# A nanobody against a bacterial N-acetyltransferase domain, change by change

The nanobody covers a largely helical patch, edged by loops, on a bacterial N-acetyltransferase domain-containing protein. Alanine, proline and leucine side chains lie there among charged ones.

Target sequence: MSDIEIRRATADDIPAIVAMLADDPLGARRESPDDPAPYLAAFERLDRDPQQRLVVAVRNGRTVGTLQLTVIPGLSRRGATRSIVEGVRIHSEERGGGLGTQLIEWAVEESRREGCALVQLTSDATRIDAHRFYERLGFEASHVGFKLPLI

Starting nanobody sequence: QVQLQESGGGLVQAGGSLRLSCAASGTTVSSNVMGWYRQAPGKEREFVATILSSGSTYYADSVKGRFTISRDNAKNTVYLQMNSLKPEDTAVYYCAVITGRGYGPGDSYHYWGQGTQVTVSS

A model of the two together, with the target as the first chain:
Amino acid sequence: MSDIEIRRATADDIPAIVAMLADDPLGARRESPDDPAPYLAAFERLDRDPQQRLVVAVRNGRTVGTLQLTVIPGLSRRGATRSIVEGVRIHSEERGGGLGTQLIEWAVEESRREGCALVQLTSDATRIDAHRFYERLGFEASHVGFKLPLI
Amino acid sequence: QVQLQESGGGLVQAGGSLRLSCAASGTTVSSNVMGWYRQAPGKEREFVATILSSGSTYYADSVKGRFTISRDNAKNTVYLQMNSLKPEDTAVYYCAVITGRGYGPGDSYHYWGQGTQVTVSS
């Protein structure tokens, strides 16, 4: 069975999502896969918010990919709505097989269904292969991201 | 400020039961994610159980079916019922409030109690 199902995450998916977040050089320093409670607390907040879509890609009953889509109403540009894609991860066994394209295409189409005029994302400045991937999918690296840590 | 006080630990024979209590002040247990963790000598602290603000509960695989987390909102107290205890359950048990924030390494996810010792003899 080679089909991929993309669906909203449930609490049962959280351990697999966290494992994928931690299975990454940057993520390994930031994540605690052995302690699900902070993630379950965050998921409870996400699941209640109609503007938040945490999704998983499932193959053969296994969670193999994830992303988080946020829909953002705006006042600018005569009330245009946009979306932000975050937390894109592919299980290591599935990398290079086109699942990343399928996930991003899903996010773009879901954004269209939500009436978004724009889909945006940011990628760590050091992830050159990710930058090339998004550019091939039609994203334009037109802006600079700034972050100010508050804690 | 949040304060958590665990009680109910002690010495028990394998196969026995204990109920731990965690009295909270400075926070409301029903409005927060509450958890139990444990640390055996020479080991890292590990997750045991959590109860979400919704009332949903989750358990580490090693304790599923034997341990039950619950709360009494009127007493502002969280419980851990531990049945069918095994020597490997021997540890200091900690109650925690989980805030769900964590941009810094290893910081501020949890407010911790003082801990209560559970010793399971064979």

All structures and binding outcomes here are computed, and none has been checked by experiment. Residues are numbered sequentially along each chain, without an antibody numbering scheme. Every change is to the binder, and each round builds on the best design so far.

## Thr50→Ile/Tyr58→Leu

How does Thr50→Ile/Tyr58→Leu look for binding? Very poor; predicted binding deteriorates sharply.

In the starting CDR2, Thr50 grazes target Ala37 and Leu40, while Tyr58 rests against target Ala11 and Leu40. The variant cannot be placed reliably on the target, so contacts cannot show which change is responsible. Neither is kept.

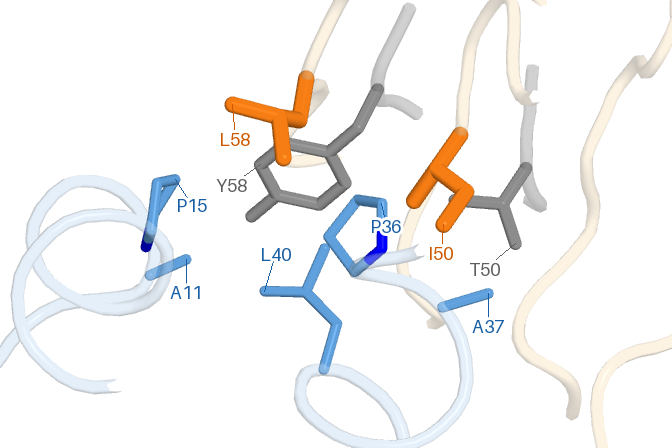
Thr50→Ile/Tyr58→Leu near target Ala11, Ala37 and Leu40, with old side chains in gray, new ones in orange and target residues in blue. Only one of the repeated predictions is pictured each time, with dashes for its possible hydrogen bonds; some don't hold up in repeat predictions, and the text doesn't count them.

## Leu52→Tyr

Is Leu52→Tyr harmful or helpful to the complex? Very harmful, by prediction.

Leu52 in CDR2 nestles against target Leu40 and Glu44. With tyrosine, no dependable binding arrangement emerges, perhaps because the ring is too bulky for this spot. Leucine stays.

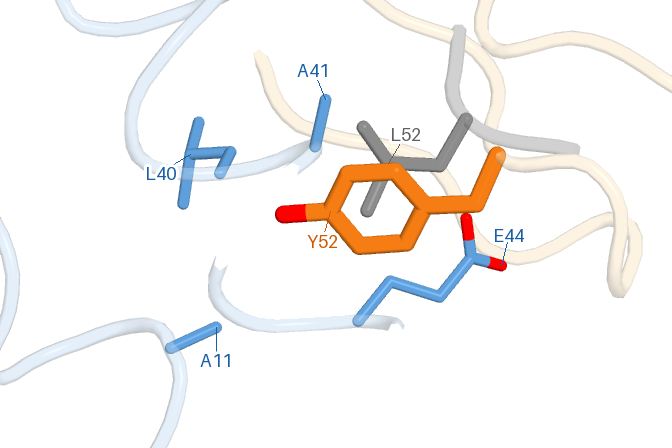
Leu52→Tyr beside target Leu40, Ala41 and Glu44.

## Ser53→Met/Gly100→Arg

Is the Ser53→Met/Gly100→Arg variant a weaker or stronger partner for the target? Apparently neither, as modelled.

In CDR2, Ser53 hydrogen-bonds to target Glu44, which methionine only brushes. In CDR3, Gly100 makes a backbone hydrogen bond to target Arg45, whereas arginine brings a like charge close to it. Both exchanges look unfavorable, so the contacts do not explain the even result. The pair is set aside.

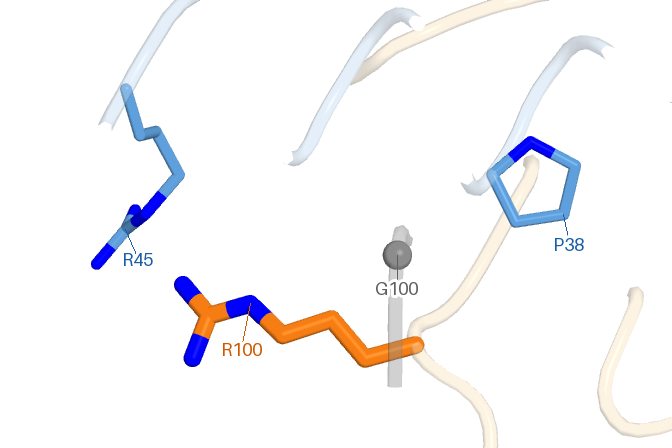
Gly100→Arg with target Pro38 and Arg45.

## Leu52→Phe

How does Leu52→Phe alter the interaction between binder and target? The computed interaction is greatly diminished.

Leucine's fit against target Leu40 and Glu44 again gives way to an uncertain placement. Phenylalanine lacks tyrosine's hydroxyl, which suggests that the ring itself is the difficulty. The change is dropped.

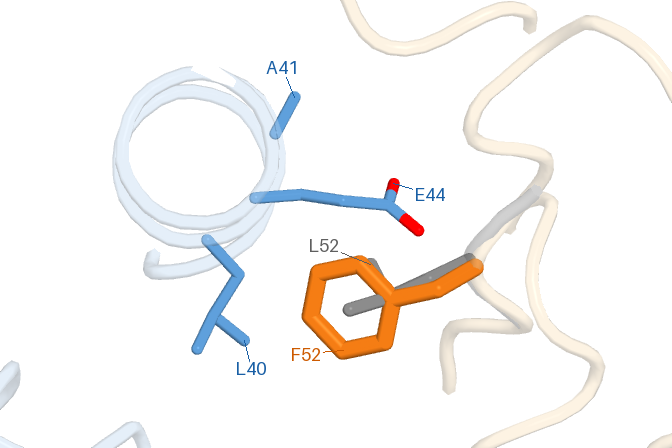
Leu52→Phe, overlaid on the earlier design's pose, with target Leu40, Ala41 and Glu44.

## Tyr58→Leu/Ile98→Val/Tyr109→Trp

How does Tyr58→Leu/Ile98→Val/Tyr109→Trp look for binding? Unremarkable, with predicted binding about the same.

Leu58 still meets target Leu40 and trades target Ala11 for Pro15 and Pro36. In CDR3, Val98 retains contact with target Ala37 and Pro38, and Trp109 with Pro38. Binder Thr99 gains a backbone hydrogen bond to target Arg45. Since Leu58 is tolerated in this company, suspicion for the first round falls on Ile50. The starting design remains the best so far.

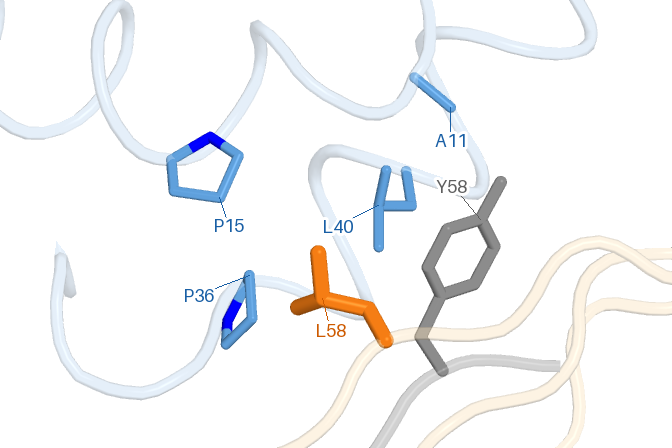
Tyr58→Leu among target Ala11, Pro15, Pro36 and Leu40.

## Asp107→Asn

Is Asp107→Asn harmful or helpful to the complex? Helpful, the prediction says.

Asp107 in CDR3 has no lasting contact, but asparagine settles against target Ile151, and binder Ile98 now also reaches target Ala41. A neutral amide is plausibly easier than a charged carboxylate to place beside a hydrophobic side chain. Asn107 is carried forward.

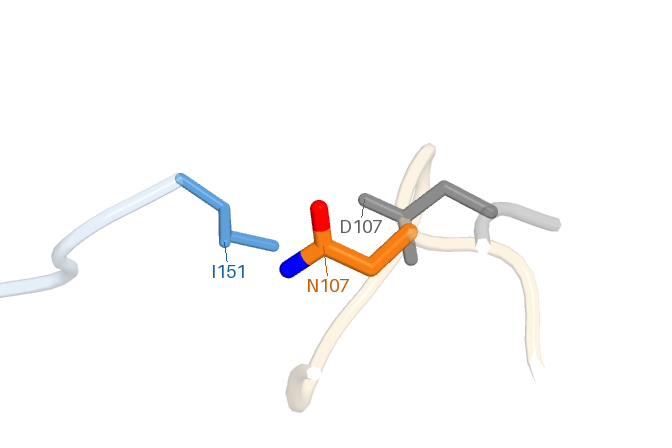
Asp107→Asn beside target Ile151, with the old binder overlaid on the new pose.

## Ile98→Leu

Is the Ile98→Leu variant a weaker or stronger partner? Weaker, it appears from the prediction.

Leucine keeps target Ala37 and Pro38 but loses Ala41, and binder Asn107 parts from target Ile151. Valine was tolerated without reaching Ala41, so shape may matter more: isoleucine and valine branch next to the backbone, while leucine branches farther out. The change is not kept.

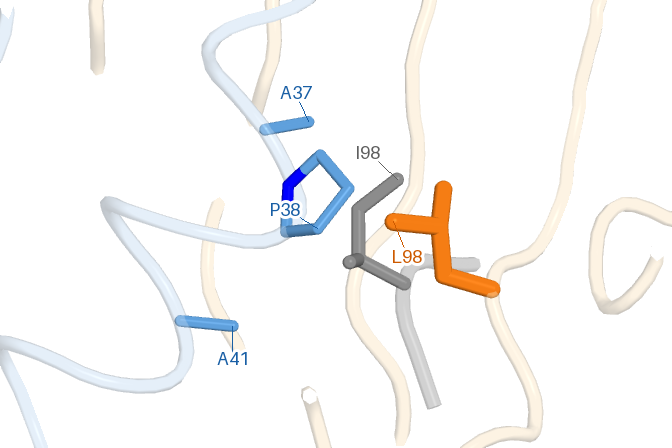
Ile98→Leu with target Ala37, Pro38 and Ala41.

## Ile98→Val/His110→Asp

How does Ile98→Val/His110→Asp alter the interaction? The modelled interaction is enhanced.

Val98 holds target Ala37 and Pro38 but gives up Ala41. Also in CDR3, His110 hydrogen-bonds to target Asp35, whereas Asp110 finds no stable partner, and binder Tyr109 leaves target Pro38. In return, binder Tyr58 hydrogen-bonds to the backbone of target Asp12, and binder Thr99 and Gly100 gain backbone hydrogen bonds to target Arg45. The loop may be settling differently, though neither change can be credited alone. Both are carried forward.

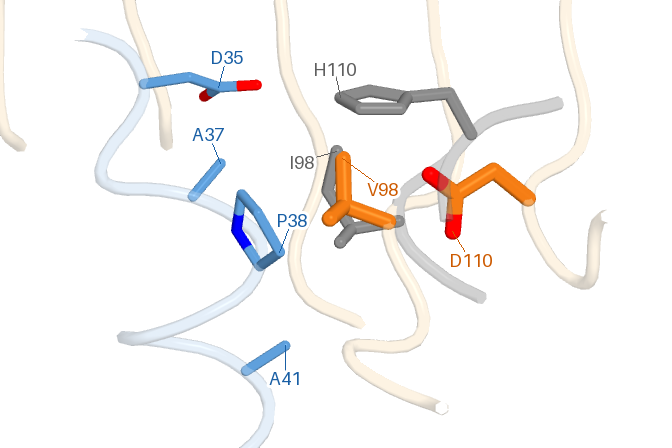
Ile98→Val/His110→Asp near target Asp35, Ala37, Pro38 and Ala41.

## Tyr58→Phe/Gly104→Ser/Pro105→Lys

How does Tyr58→Phe/Gly104→Ser/Pro105→Lys look for binding? Promising: predicted binding improves.

Phe58 loses tyrosine's hydrogen bonds to target Asp12 yet still lies against Ala11, Asp12 and Leu40, so the hydroxyl seems dispensable. In CDR3, position 104 makes no persistent contact before or after, while Lys105 reaches target Ser32, which proline did not. The source of the gain is not isolated, and all three changes join the best design so far.

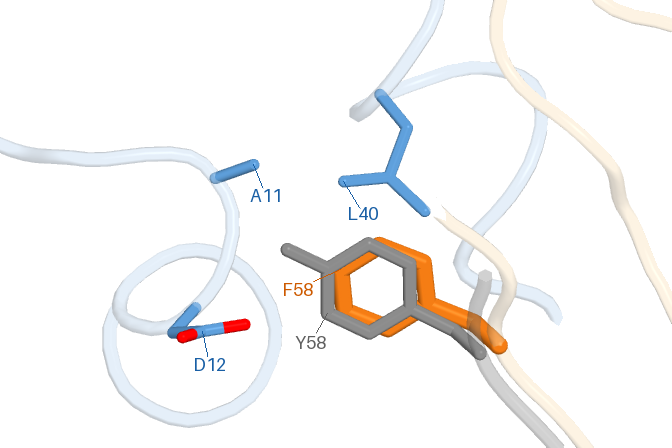
Tyr58→Phe with target Ala11, Asp12 and Leu40.

## Val33→Ile/Thr99→Ser/Gly102→Ile

Is Val33→Ile/Thr99→Ser/Gly102→Ile harmful or helpful to the complex? Markedly harmful, as computed.

Val33 in CDR1 touches target Ala41, and isoleucine adds Leu40 and Glu44. In CDR3, Ser99 preserves the backbone bond to target Arg45, and Ile102 leans on target Ile151, which glycine only skimmed. However, binder Phe47 loses target Ala37, and binder Tyr103 loses Ile151. The added bulk may displace these existing contacts. None of the changes is kept.

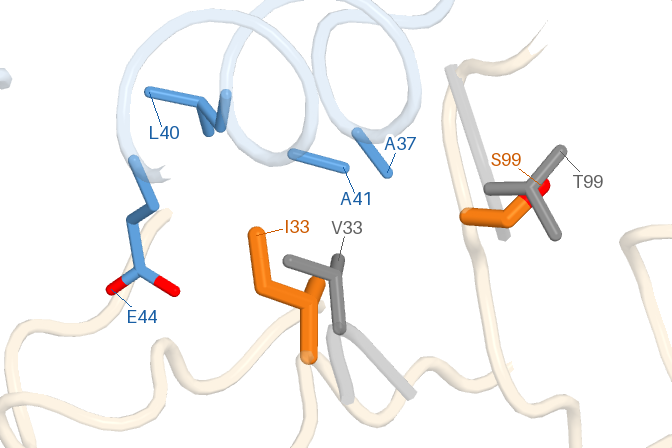
Val33→Ile/Thr99→Ser with target Ala37, Leu40, Ala41 and Glu44.

## Leu52→Arg/Gly102→Ala/Tyr109→Ile

Is the Leu52→Arg/Gly102→Ala/Tyr109→Ile variant a weaker or stronger partner? Much weaker, by prediction.

Arg52 forms a salt bridge with target Glu44 and touches Ala11, but abandons Leu40. Ala102, like glycine, hardly meets target Ile151, and Ile109 loses the contact that tyrosine now makes there. Binder Phe47 and Tyr103 lose target Ala37 and Ile151 respectively, and binder Ser54 loses its backbone bond to Glu44, although binder Val33 gains contact with that glutamate. The salt bridge apparently cannot repay these losses, and the set is discarded.

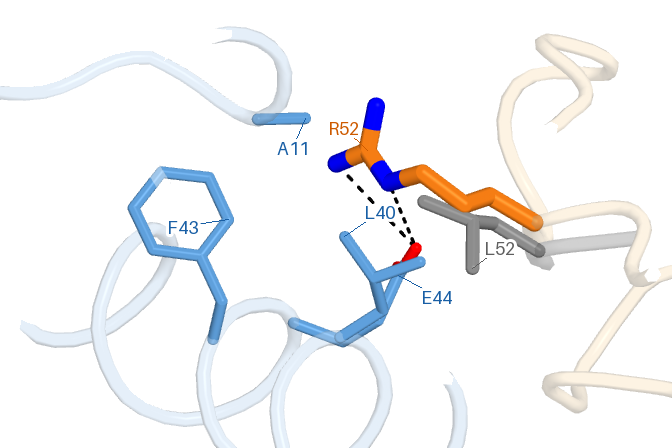
Leu52→Arg among target Ala11, Leu40, Phe43 and Glu44.

## Thr50→Ser/Arg101→Gly

How does Thr50→Ser/Arg101→Gly alter the interaction? The predicted interaction is severely diminished.

Thr50 now sits against target Ala37, while serine, one methyl smaller, scarcely reaches Ala37 or Leu40. Arg101 in CDR3 lies along target Arg45 despite their like charges, and glycine leaves little of that contact. Lost packing at either site, or a floppier loop, could be responsible. Neither change is kept.

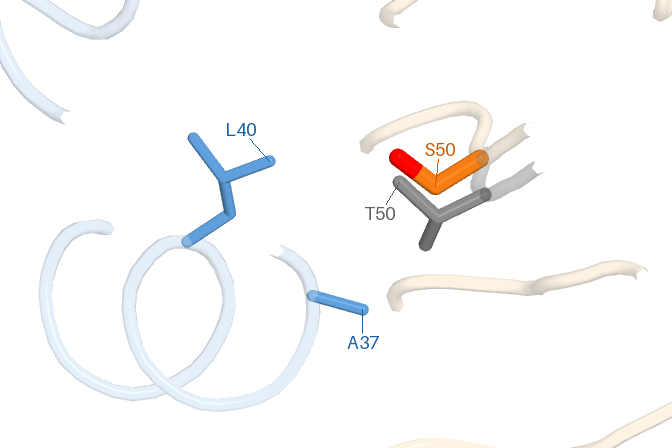
Thr50→Ser beside target Ala37 and Leu40.

## Leu52→Phe/Phe58→Tyr/Asn107→Asp

How does Leu52→Phe/Phe58→Tyr/Asn107→Asp look for binding? Very poor; modelled binding falls steeply.

Beforehand, Leu52 contacts target Leu40 and Glu44, Phe58 covers target Ala11, Asp12 and Leu40, and Asn107 meets target Ile151. The variant yields no trustworthy complex. Phe52 had that effect alone and is the leading suspect, though the two reversions may contribute. All are dropped.

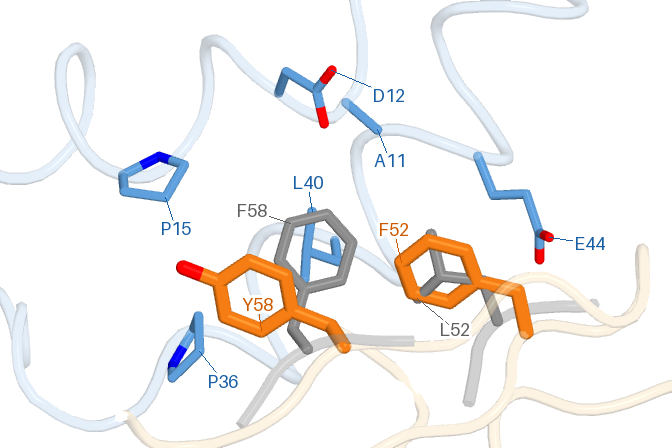
Leu52→Phe/Phe58→Tyr near target Ala11, Asp12, Leu40 and Glu44.

## Val33→Gln/Gly100→Glu/Tyr103→Phe

Is Val33→Gln/Gly100→Glu/Tyr103→Phe harmful or helpful to the complex? Strongly harmful, in the prediction.

Gln33 keeps target Ala41, adds Leu40 and hydrogen-bonds to the backbone of target Ala37 and Ala41. Yet Glu100, despite its complementary charge, barely reaches target Arg45 and loses glycine's backbone bond. Binder Thr99 and Arg101 also release Arg45, binder Val98 leaves target Pro38, and Phe103 lacks tyrosine's contact with target Ile151. Loosening of CDR3 probably outweighs the new bonds. The best design so far stands.

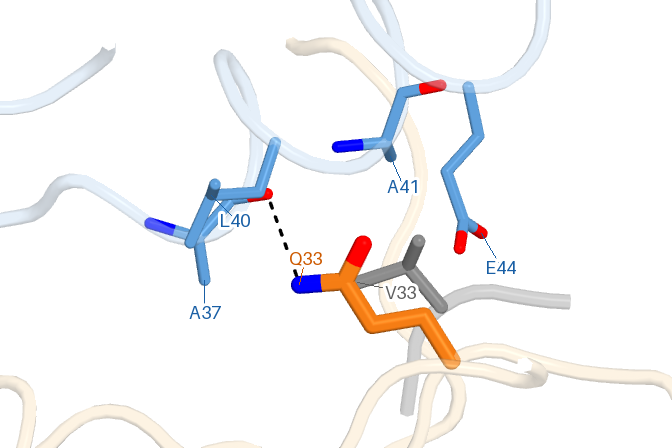
Val33→Gln with target Ala37, Leu40, Ala41 and Glu44.

## Phe58→Asn/Gly100→Ser/Asn107→Thr

Is the Phe58→Asn/Gly100→Ser/Asn107→Thr variant a weaker or stronger partner? Far weaker, as computed.

The changes replace the ring on target Ala11, Asp12 and Leu40, the glycine bonded to target Arg45, and the amide beside target Ile151. The variant's placement is too uncertain for contacts to apportion the loss, and it is not kept.

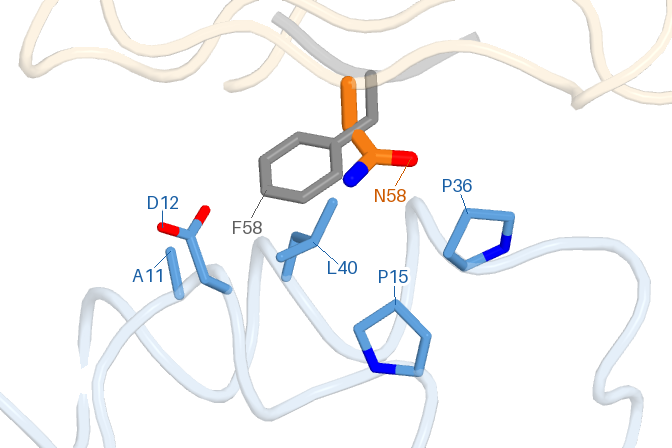
Phe58→Asn near target Ala11, Asp12 and Leu40.

## The resulting design

The best design overall has this sequence: QVQLQESGGGLVQAGGSLRLSCAASGTTVSSNVMGWYRQAPGKEREFVATILSSGSTFYADSVKGRFTISRDNAKNTVYLQMNSLKPEDTAVYYCAVVTGRGYSKGNSYDYWGQGTQVTVSS

It carries Tyr58→Phe/Ile98→Val/Gly104→Ser/Pro105→Lys/Asp107→Asn/His110→Asp. Its interface is modelled with confidence, and its predicted binding is far better than the starting design's.

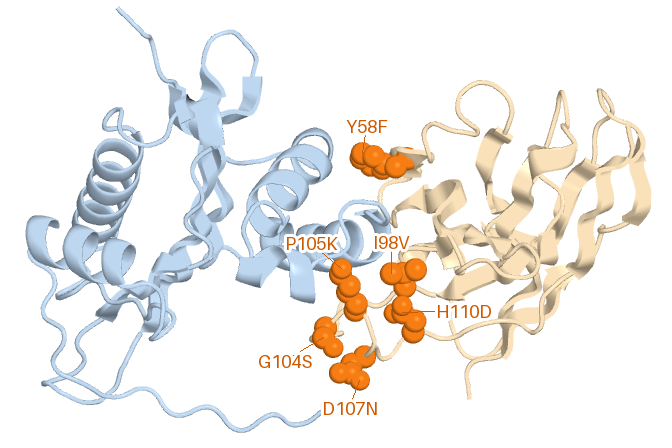
The whole final complex, with the target pale blue, the binder pale orange and side chains that differ from the start as orange spheres.

## What this target wants from a binder

The predictions favor closely fitted side chains over the target's Ala37, Pro38, Leu40 and Ala41. On the binder, that means leucine at 52, valine or isoleucine at 98 and, judging from combined changes, valine at 33, threonine at 50 and a hydrophobic residue such as phenylalanine at 58. Framework Tyr37 and Phe47, never varied, cover target Asp35 through Ala37.

Around this core, binder Ser53 and Ser54 hydrogen-bond to target Glu44, while Thr99 and Gly100 make backbone bonds to target Arg45, with binder Arg101 alongside. Target Ile151 is met by binder Tyr103, Tyr109 and Asn107, whose neutral amide is preferred to aspartate.

The clearest things to avoid are aromatic rings at binder position 52 and leucine at 98. The predictions also disfavor combinations that add bulk, a salt bridge or hydrogen bonds at the expense of existing packing and CDR3's contacts with the target.